Designing a minibinder against a putative regulatory protein of Escherichia coli

An arginine on one of the target's helices stood out at this site, with side chains from two binder helices gathered around it. The target was a putative regulatory protein from Escherichia coli, and the starting design was a helical minibinder of 93 residues. All structures and binding effects described here were computed, and none was measured.

Target sequence: MKRLRNKMTTEELAECLGVAKQTVNRWIREKGWKTEKFPGVKGGRARLILVDTQVCEFIQNTPSLP

Starting binder sequence: SKEAELQIIAEDLLAEIEEKLKKLSDSDSVAEAKETISDIKNIEKKLGKISGKSSIFLDAMDQLLFAIEDLGLKKLAKKITNFINLVEKIFGQ

A model of the two together, with the target as the first chain:
Amino acid sequence: MKRLRNKMTTEELAECLGVAKQTVNRWIREKGWKTEKFPGVKGGRARLILVDTQVCEFIQNTPSLP
Amino acid sequence: SKEAELQIIAEDLLAEIEEKLKKLSDSDSVAEAKETISDIKNIEKKLGKISGKSSIFLDAMDQLLFAIEDLGLKKLAKKITNFINLVEKIFGQ
């Protein structure tokens, strides 16, 4: 498992897990993962995923992930 | 074609969202939603059709979804989610 941080962008999490960014976006939509706007970025297009217990358990319980 | 049908659905959805945004007070999230709609329209014009292989289009739709969720517009957010899922299903994502 690559190192998970408490808050990660969609791009960072996708890279860490070896999946497409679109896959992470789909998980956010389907599972209702919590996100925040990227701090200090005007335009607000990037999001930070809150890597909480729900997200960690999903990753641990999904065999194809690291 | 599937692309033409999806384009009609997307245009109707974007128009519905634009009408709702006109009724809201200006905010960073309203401005972001309006700008993202403009981006989506430009992407559609340059591509000439919706393509499930275009990550740029799907990324813009997800950005719109997030802005609409920030505004608390749950019904519209569900419509955007359903549309994105439909595109992904049709193109085998």

That arginine, Arg29, lay in a helical stretch of the target with Lys21, Gln22, Asn25, Arg26, Ile28 and Glu30. Strands contributed Thr35, Lys37 and Arg47, and a loop carried Gly43, Gly44 and Arg45, making the site rich in positive charge.

At the start, Arg29 formed salt bridges with the binder's Asp62 and Glu88, shared a hydrogen bond with Asn85, and rested against Leu65, Thr81 and Ile84. On binder helix 3, Phe66 lay against the target's Ile28 and Arg47, and Asp70 paired with Arg47. On helix 2, Glu32 paired with the target's Lys37, while Glu35 and Asp39 paired with Arg45. Each design below was made from the running best, initially this starting binder, and every swap refers to a binder position.

1. Against the running best, E88K was predicted to leave the binder a poorer one. Glu88, on helix 4, had formed a salt bridge with the target's Arg29, and the lysine design could not be placed reliably on the target. Reversing the charge beside an arginine probably turned attraction into repulsion.

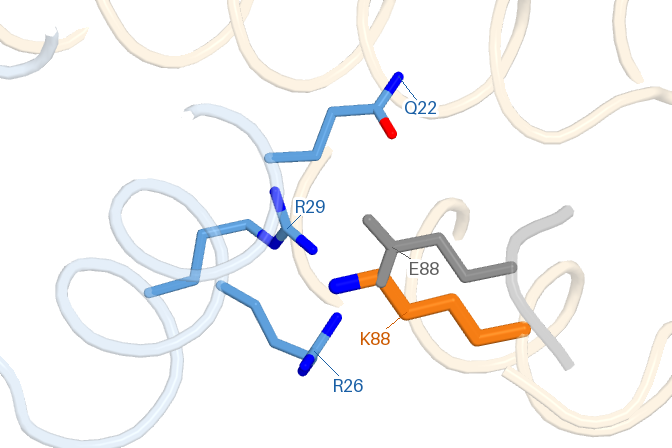
The E88K swap laid onto the earlier pose near target Gln22, Arg26 and Arg29, with the old side chain gray, the new one orange and target residues blue. Here and below, any dashes link polar atoms that lie close in one sampled model; a bond that most other predictions lack is treated as absent in the text.

2. By the model's reckoning, the D62Q design was a far stronger binder than the running best. Asp62, on helix 3, had touched the target's Asn25 and formed a salt bridge with Arg29. Gln62 lay against both and hydrogen-bonded to Arg29. Its extra methylene may have provided a closer fit that outweighed the lost charge. This design became the running best.

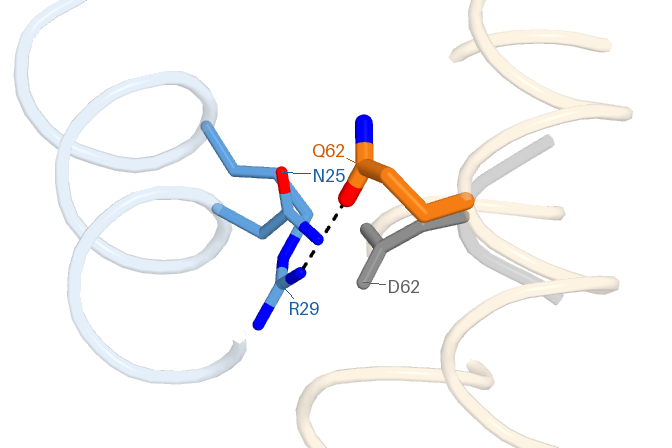
The D62Q swap with target Asn25 and Arg29.

3. When I84L was put into the binder, predicted affinity for the target fell. Both isoleucine and leucine at this helix 4 position rested against the target's Arg29. Elsewhere, the binder's Asp59 gained a salt bridge with Lys21 and Glu88 met Arg26, so the contacts did not explain the decline. The swap was dropped.

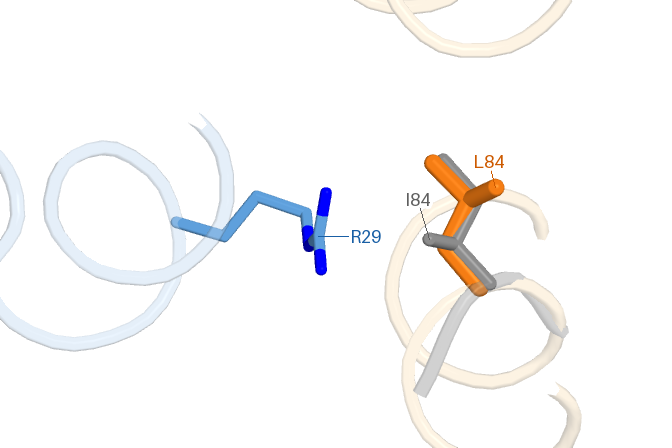
The I84L swap with target Arg29.

4. Engineered together into the running best, F66Y and T81N greatly loosened modelled binding. Phe66 had lain against the target's Ile28 and Arg47, whereas Tyr66 kept Arg47, left Ile28 and hydrogen-bonded to Asn25. Asn81, on helix 4, touched Arg29 as threonine had, and the binder's Gln63 gained contact with Arg45. Losing the nonpolar contact with Ile28 was a plausible cost, although the paired swaps could not be judged separately. Neither was kept.

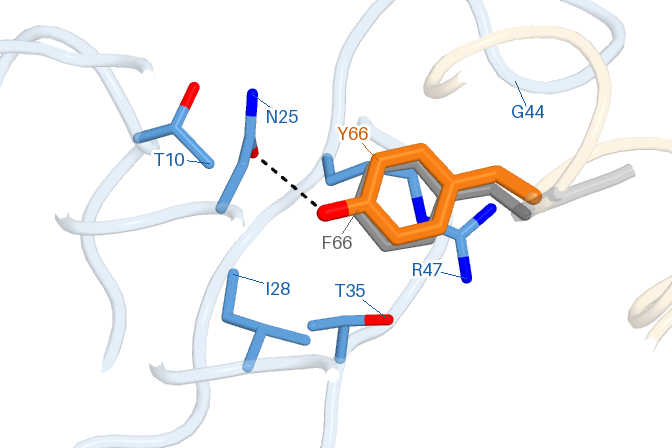
The F66Y swap with target Thr10, Asn25, Ile28, Thr35, Gly44 and Arg47.

5. Compared with the running best, T36I was predicted to make a poorer binder. Neither threonine nor isoleucine at this helix 2 position kept up any contact with the target. The binder's Asp59 gained a salt bridge with Lys21 and Gln63 reached Arg45, which left the loss unexplained. Thr36 stayed.

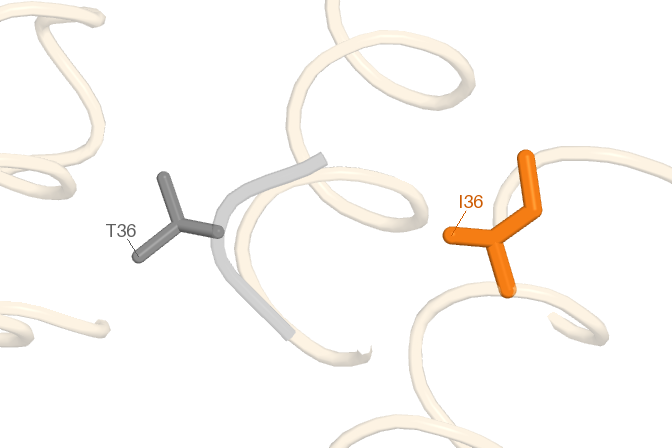
The T36I swap, with the old binder laid onto the new pose and no target residue close enough to be drawn.

6. The design combining Q63E and I84L was, by the model's reckoning, a far weaker binder than the running best. Gln63, on helix 3, had only grazed the target's Gly43 and Gly44, while Glu63 lay against Arg45 without forming a salt bridge. Leu84 again touched Arg29, and the binder's Glu88 met Arg26. Since I84L alone had cost less, the glutamate probably added to the penalty, despite the positive charge nearby. Both swaps were discarded.

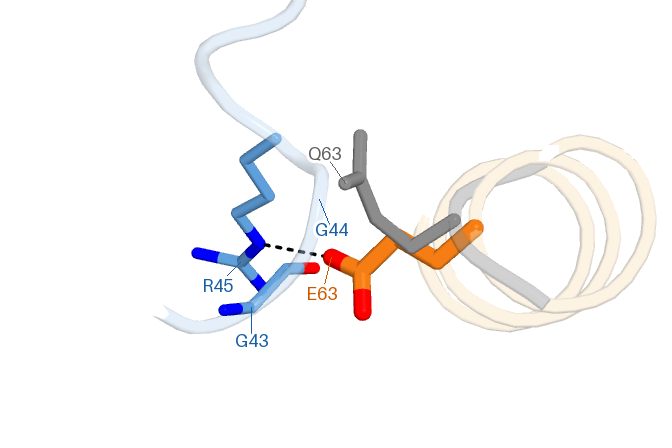
The Q63E swap with target Gly43, Gly44 and Arg45.

7. With L58K in the binder, computed affinity fell sharply. Leu58, on helix 3, had made only glancing contact with the target's Gln22, yet the lysine design had no dependable bound arrangement. A new positive charge near the target's Lys21 and Arg26 may have been unwelcome, or the leucine may have helped support the binder's own fold. Leu58 was retained.

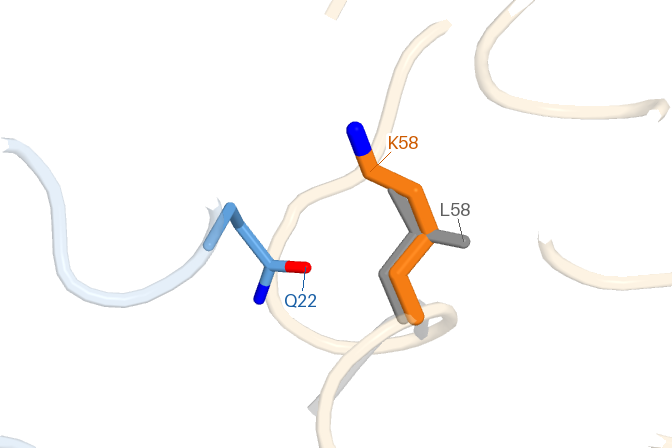
The L58K swap with target Gln22.

8. Introduced together, F66Y and E88Q were predicted to loosen binding greatly. Phe66 had contacted the target's Ile28 and Arg47, and Glu88 had paired with Arg29, but the model could not settle on a complex for the new design. Adding a hydroxyl to the ring and neutralizing the acid could each have contributed. The running best stood.

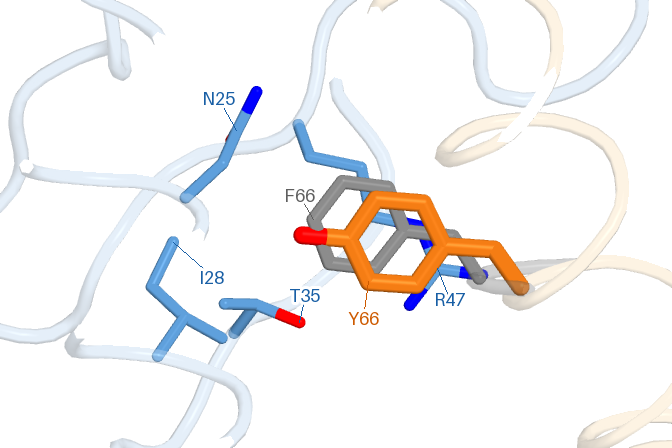
The F66Y swap with target Asn25, Ile28, Thr35 and Arg47.

9. Against the running best, T81W with I84E was expected to leave a much poorer binder. Thr81 and Ile84 had both rested against the target's Arg29, and their replacements yielded no trustworthy complex. Tryptophan may have crowded the arginine, while glutamate removed a nonpolar surface beside it. Whichever mattered more, the pair was set aside.

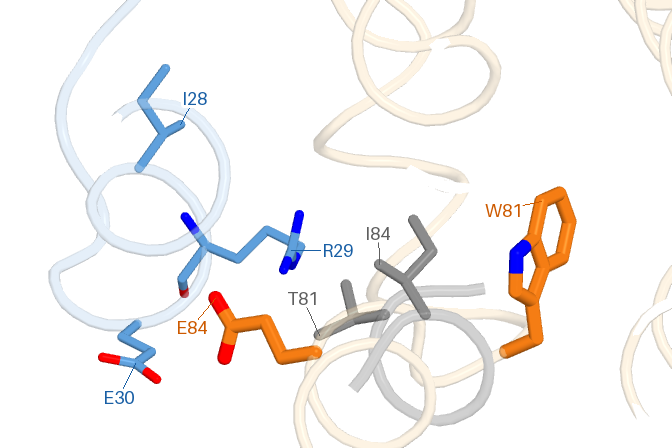
The T81W and I84E swaps laid onto the earlier pose near target Ile28, Arg29 and Glu30.

10. The model rated the Q62F design a far weaker binder than the running best. Gln62 had fitted against the target's Asn25 and Arg29 and hydrogen-bonded to the latter, whereas the phenylalanine design could not be positioned with confidence. A rigid ring could not replace that hydrogen bond and was probably too bulky for this polar spot. Gln62 remained.

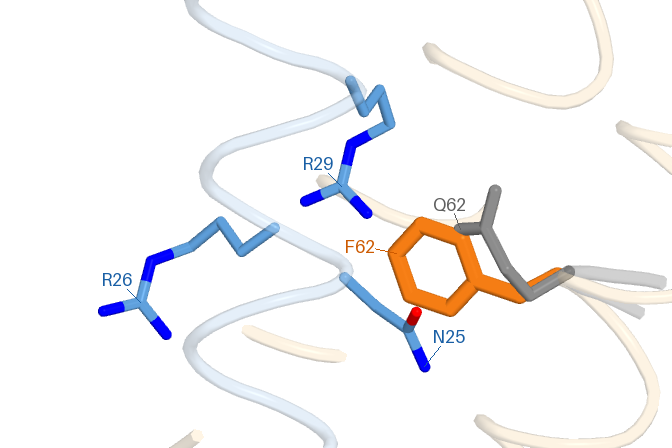
The Q62F swap with target Asn25, Arg26 and Arg29.

11. When E32S and I84S were put into the binder, predicted affinity dropped steeply. Glu32, on helix 2, only brushed the target's Lys37 in the running best, and Ser32 made no lasting contact. Ser84 still touched Arg29, and the binder's Glu88 met Arg26. Serine offered less surface than isoleucine and tends to destabilize helices, but the loss could not be assigned to either swap. Neither was carried forward.

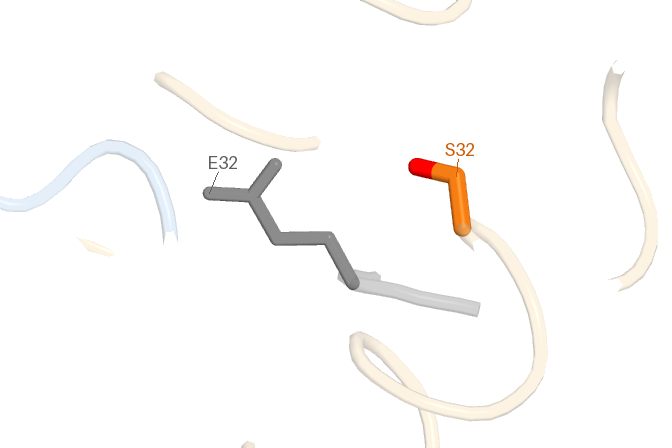
The E32S swap, with the old binder laid onto the new pose and no target residue close enough to be drawn.

12. Engineered into the running best, F66Q and E88Y greatly loosened computed binding. The swaps removed the ring that had lain against the target's Ile28 and Arg47, along with the acid that had paired with Arg29. No reliable complex emerged, and either loss might have been responsible. Both original residues were kept.

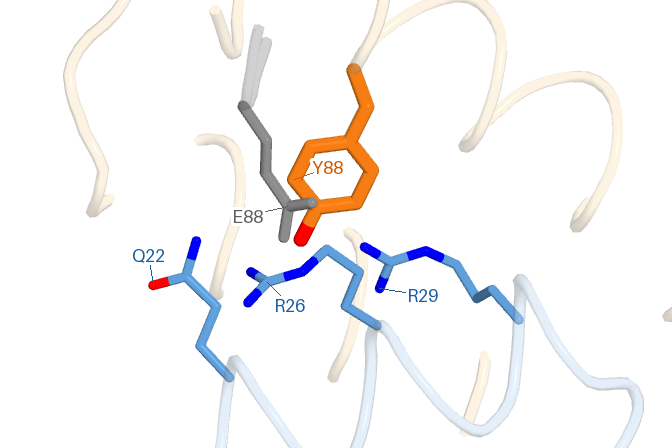
The E88Y swap laid onto the earlier pose near target Gln22, Arg26 and Arg29.

13. Relative to the running best, N85P was predicted to leave a poorer binder. Asn85, on helix 4, had hydrogen-bonded to the target's Arg29, while Pro85 held no consistent contact. The binder's Thr81 also lost Arg29 and Asp70 lost Lys37, although Asp59 gained a salt bridge with Lys21. Proline lacks a backbone amide hydrogen, so it may have distorted the helix besides removing the side-chain bond. The swap was dropped.

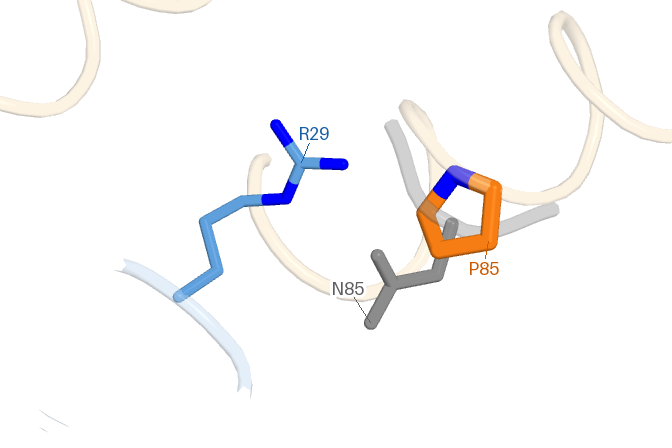
The N85P swap with target Arg29.

14. By the model's reckoning, the E88S design was a far weaker binder than the running best. The salt bridge from Glu88 to the target's Arg29 gave way to a marginal touch from serine. The binder's Glu32 gained contact with Gly43 and Asp39 paired with Arg45, evidently without compensating. Together with the earlier swaps here, this suggested a need for a long acidic side chain, and Glu88 stayed.

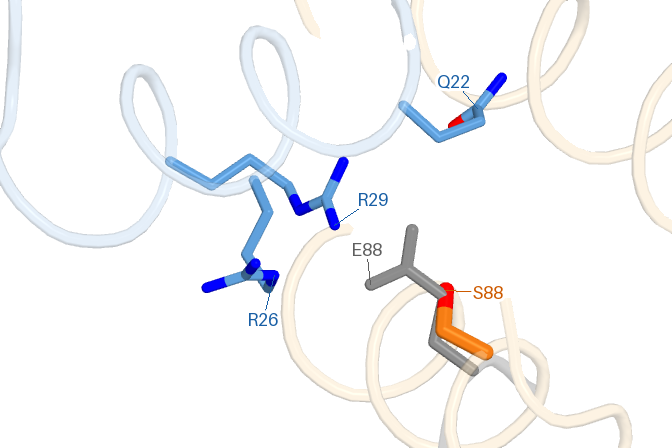
The E88S swap with target Gln22, Arg26 and Arg29.

15. Once E32Q and Q62Y were put into the binder, modelled affinity fell sharply. Glu32 had made only slight contact with the target's Lys37, whereas Gln62 had engaged Asn25 and Arg29, and the new design found no convincing position on the target. The resemblance to Q62F suggested that an aromatic ring fitted poorly at position 62, though E32Q might have contributed. Both swaps were discarded.

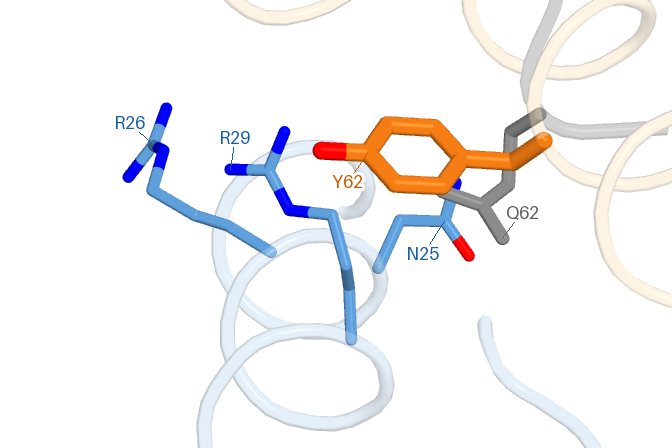
The Q62Y swap with target Asn25, Arg26 and Arg29.

16. Engineered together into the running best, L65W and T81N greatly tightened predicted binding. Leu65, on helix 3, had touched only the target's Arg29, while Trp65 spanned Ile28 and Arg29. Asn81 kept threonine's contact with Arg29 and added a hydrogen bond to it. Elsewhere, the binder's Leu58 settled against Gln22, Asp59 paired with Lys21 and Gln63 met Arg45. Asp70 lost its contact with Lys37, and Glu88 gave up its salt bridge with Arg29 but paired with Arg26.

The broad indole plausibly covered nonpolar surface beyond leucine's reach while the amide helped hold the arginine. Neither swap was tested alone, however, and T81N had also appeared in the much poorer design 4, so the gain belonged to the pair. This design became the running best.

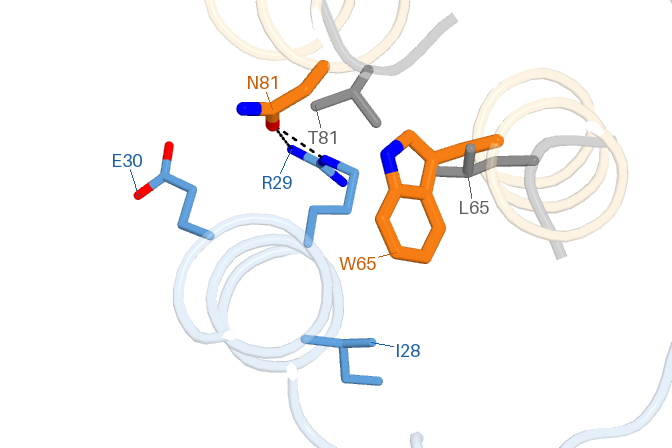
The L65W and T81N swaps with target Ile28, Arg29 and Glu30.

17. Against this running best, F66Q was predicted to leave a far poorer binder. Phe66 had lain against the target's Ile28, Thr35 and Arg47, and with glutamine the model found no secure placement. A flexible polar side chain probably could not cover this patch as the ring had, a reading consistent with the earlier designs carrying tyrosine or glutamine here. Phe66 was retained.

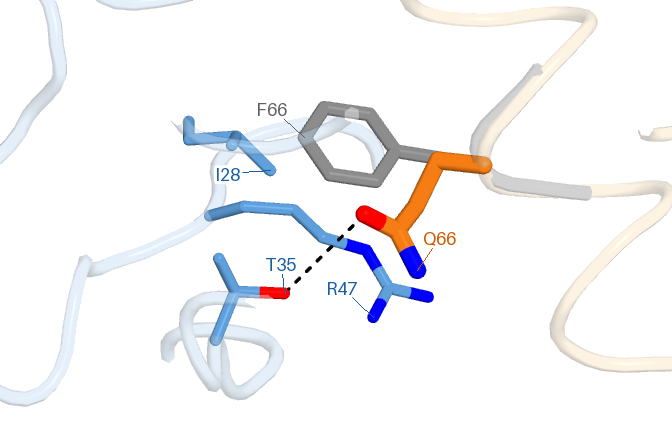
The F66Q swap with target Ile28, Thr35 and Arg47.

The best design overall was design 16, carrying D62Q, L65W and T81N. It was predicted to bind far better than the starting binder, and its interface was modelled with confidence.

Final binder sequence: SKEAELQIIAEDLLAEIEEKLKKLSDSDSVAEAKETISDIKNIEKKLGKISGKSSIFLDAMQQLWFAIEDLGLKKLAKKINNFINLVEKIFGQ

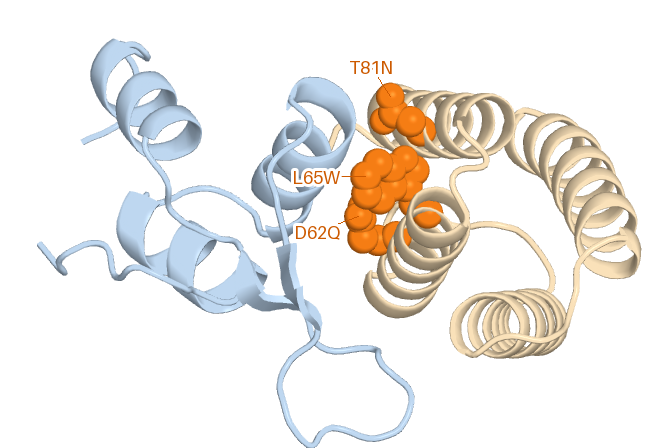
The whole final complex, with the target pale blue, the binder pale orange and the side chains that differ from the start as orange spheres.

The predictions favored a binder that surrounded the target's Arg29 with neutral polar groups and nonpolar surface. Gln62, Asn81 and Asn85 supplied hydrogen bonds, with Asn85 also bonding to the target's Glu30, while Trp65 and Ile84 lay against the arginine. Tryptophan at 65 and asparagine at 81 were supported only as a pair. Beside them, position 66 favored a nonpolar ring over the target's Ile28, Thr35 and Arg47.

Acidic residues suited the surrounding positive charges, with the binder's Glu88 pairing with Arg26, Asp59 with Lys21, Asp70 with Arg47 and Glu32 with Lys37. Of these, Glu88 had the most direct support. Leu58 against the target's Gln22, and Gln63 hydrogen-bonding to the backbone of Arg45, completed the interface.

The predictions argued against lysine at 58 or 88, removal of the acid at 88, aromatic rings at 62, polar replacements for Phe66 and proline at 85. Even the modest swaps I84L and T36I were unfavorable. Nor was an acid always preferred near an arginine, since glutamine outperformed aspartate at 62, and the designs with glutamate at 63 or 84, each carrying a second swap, fared much worse.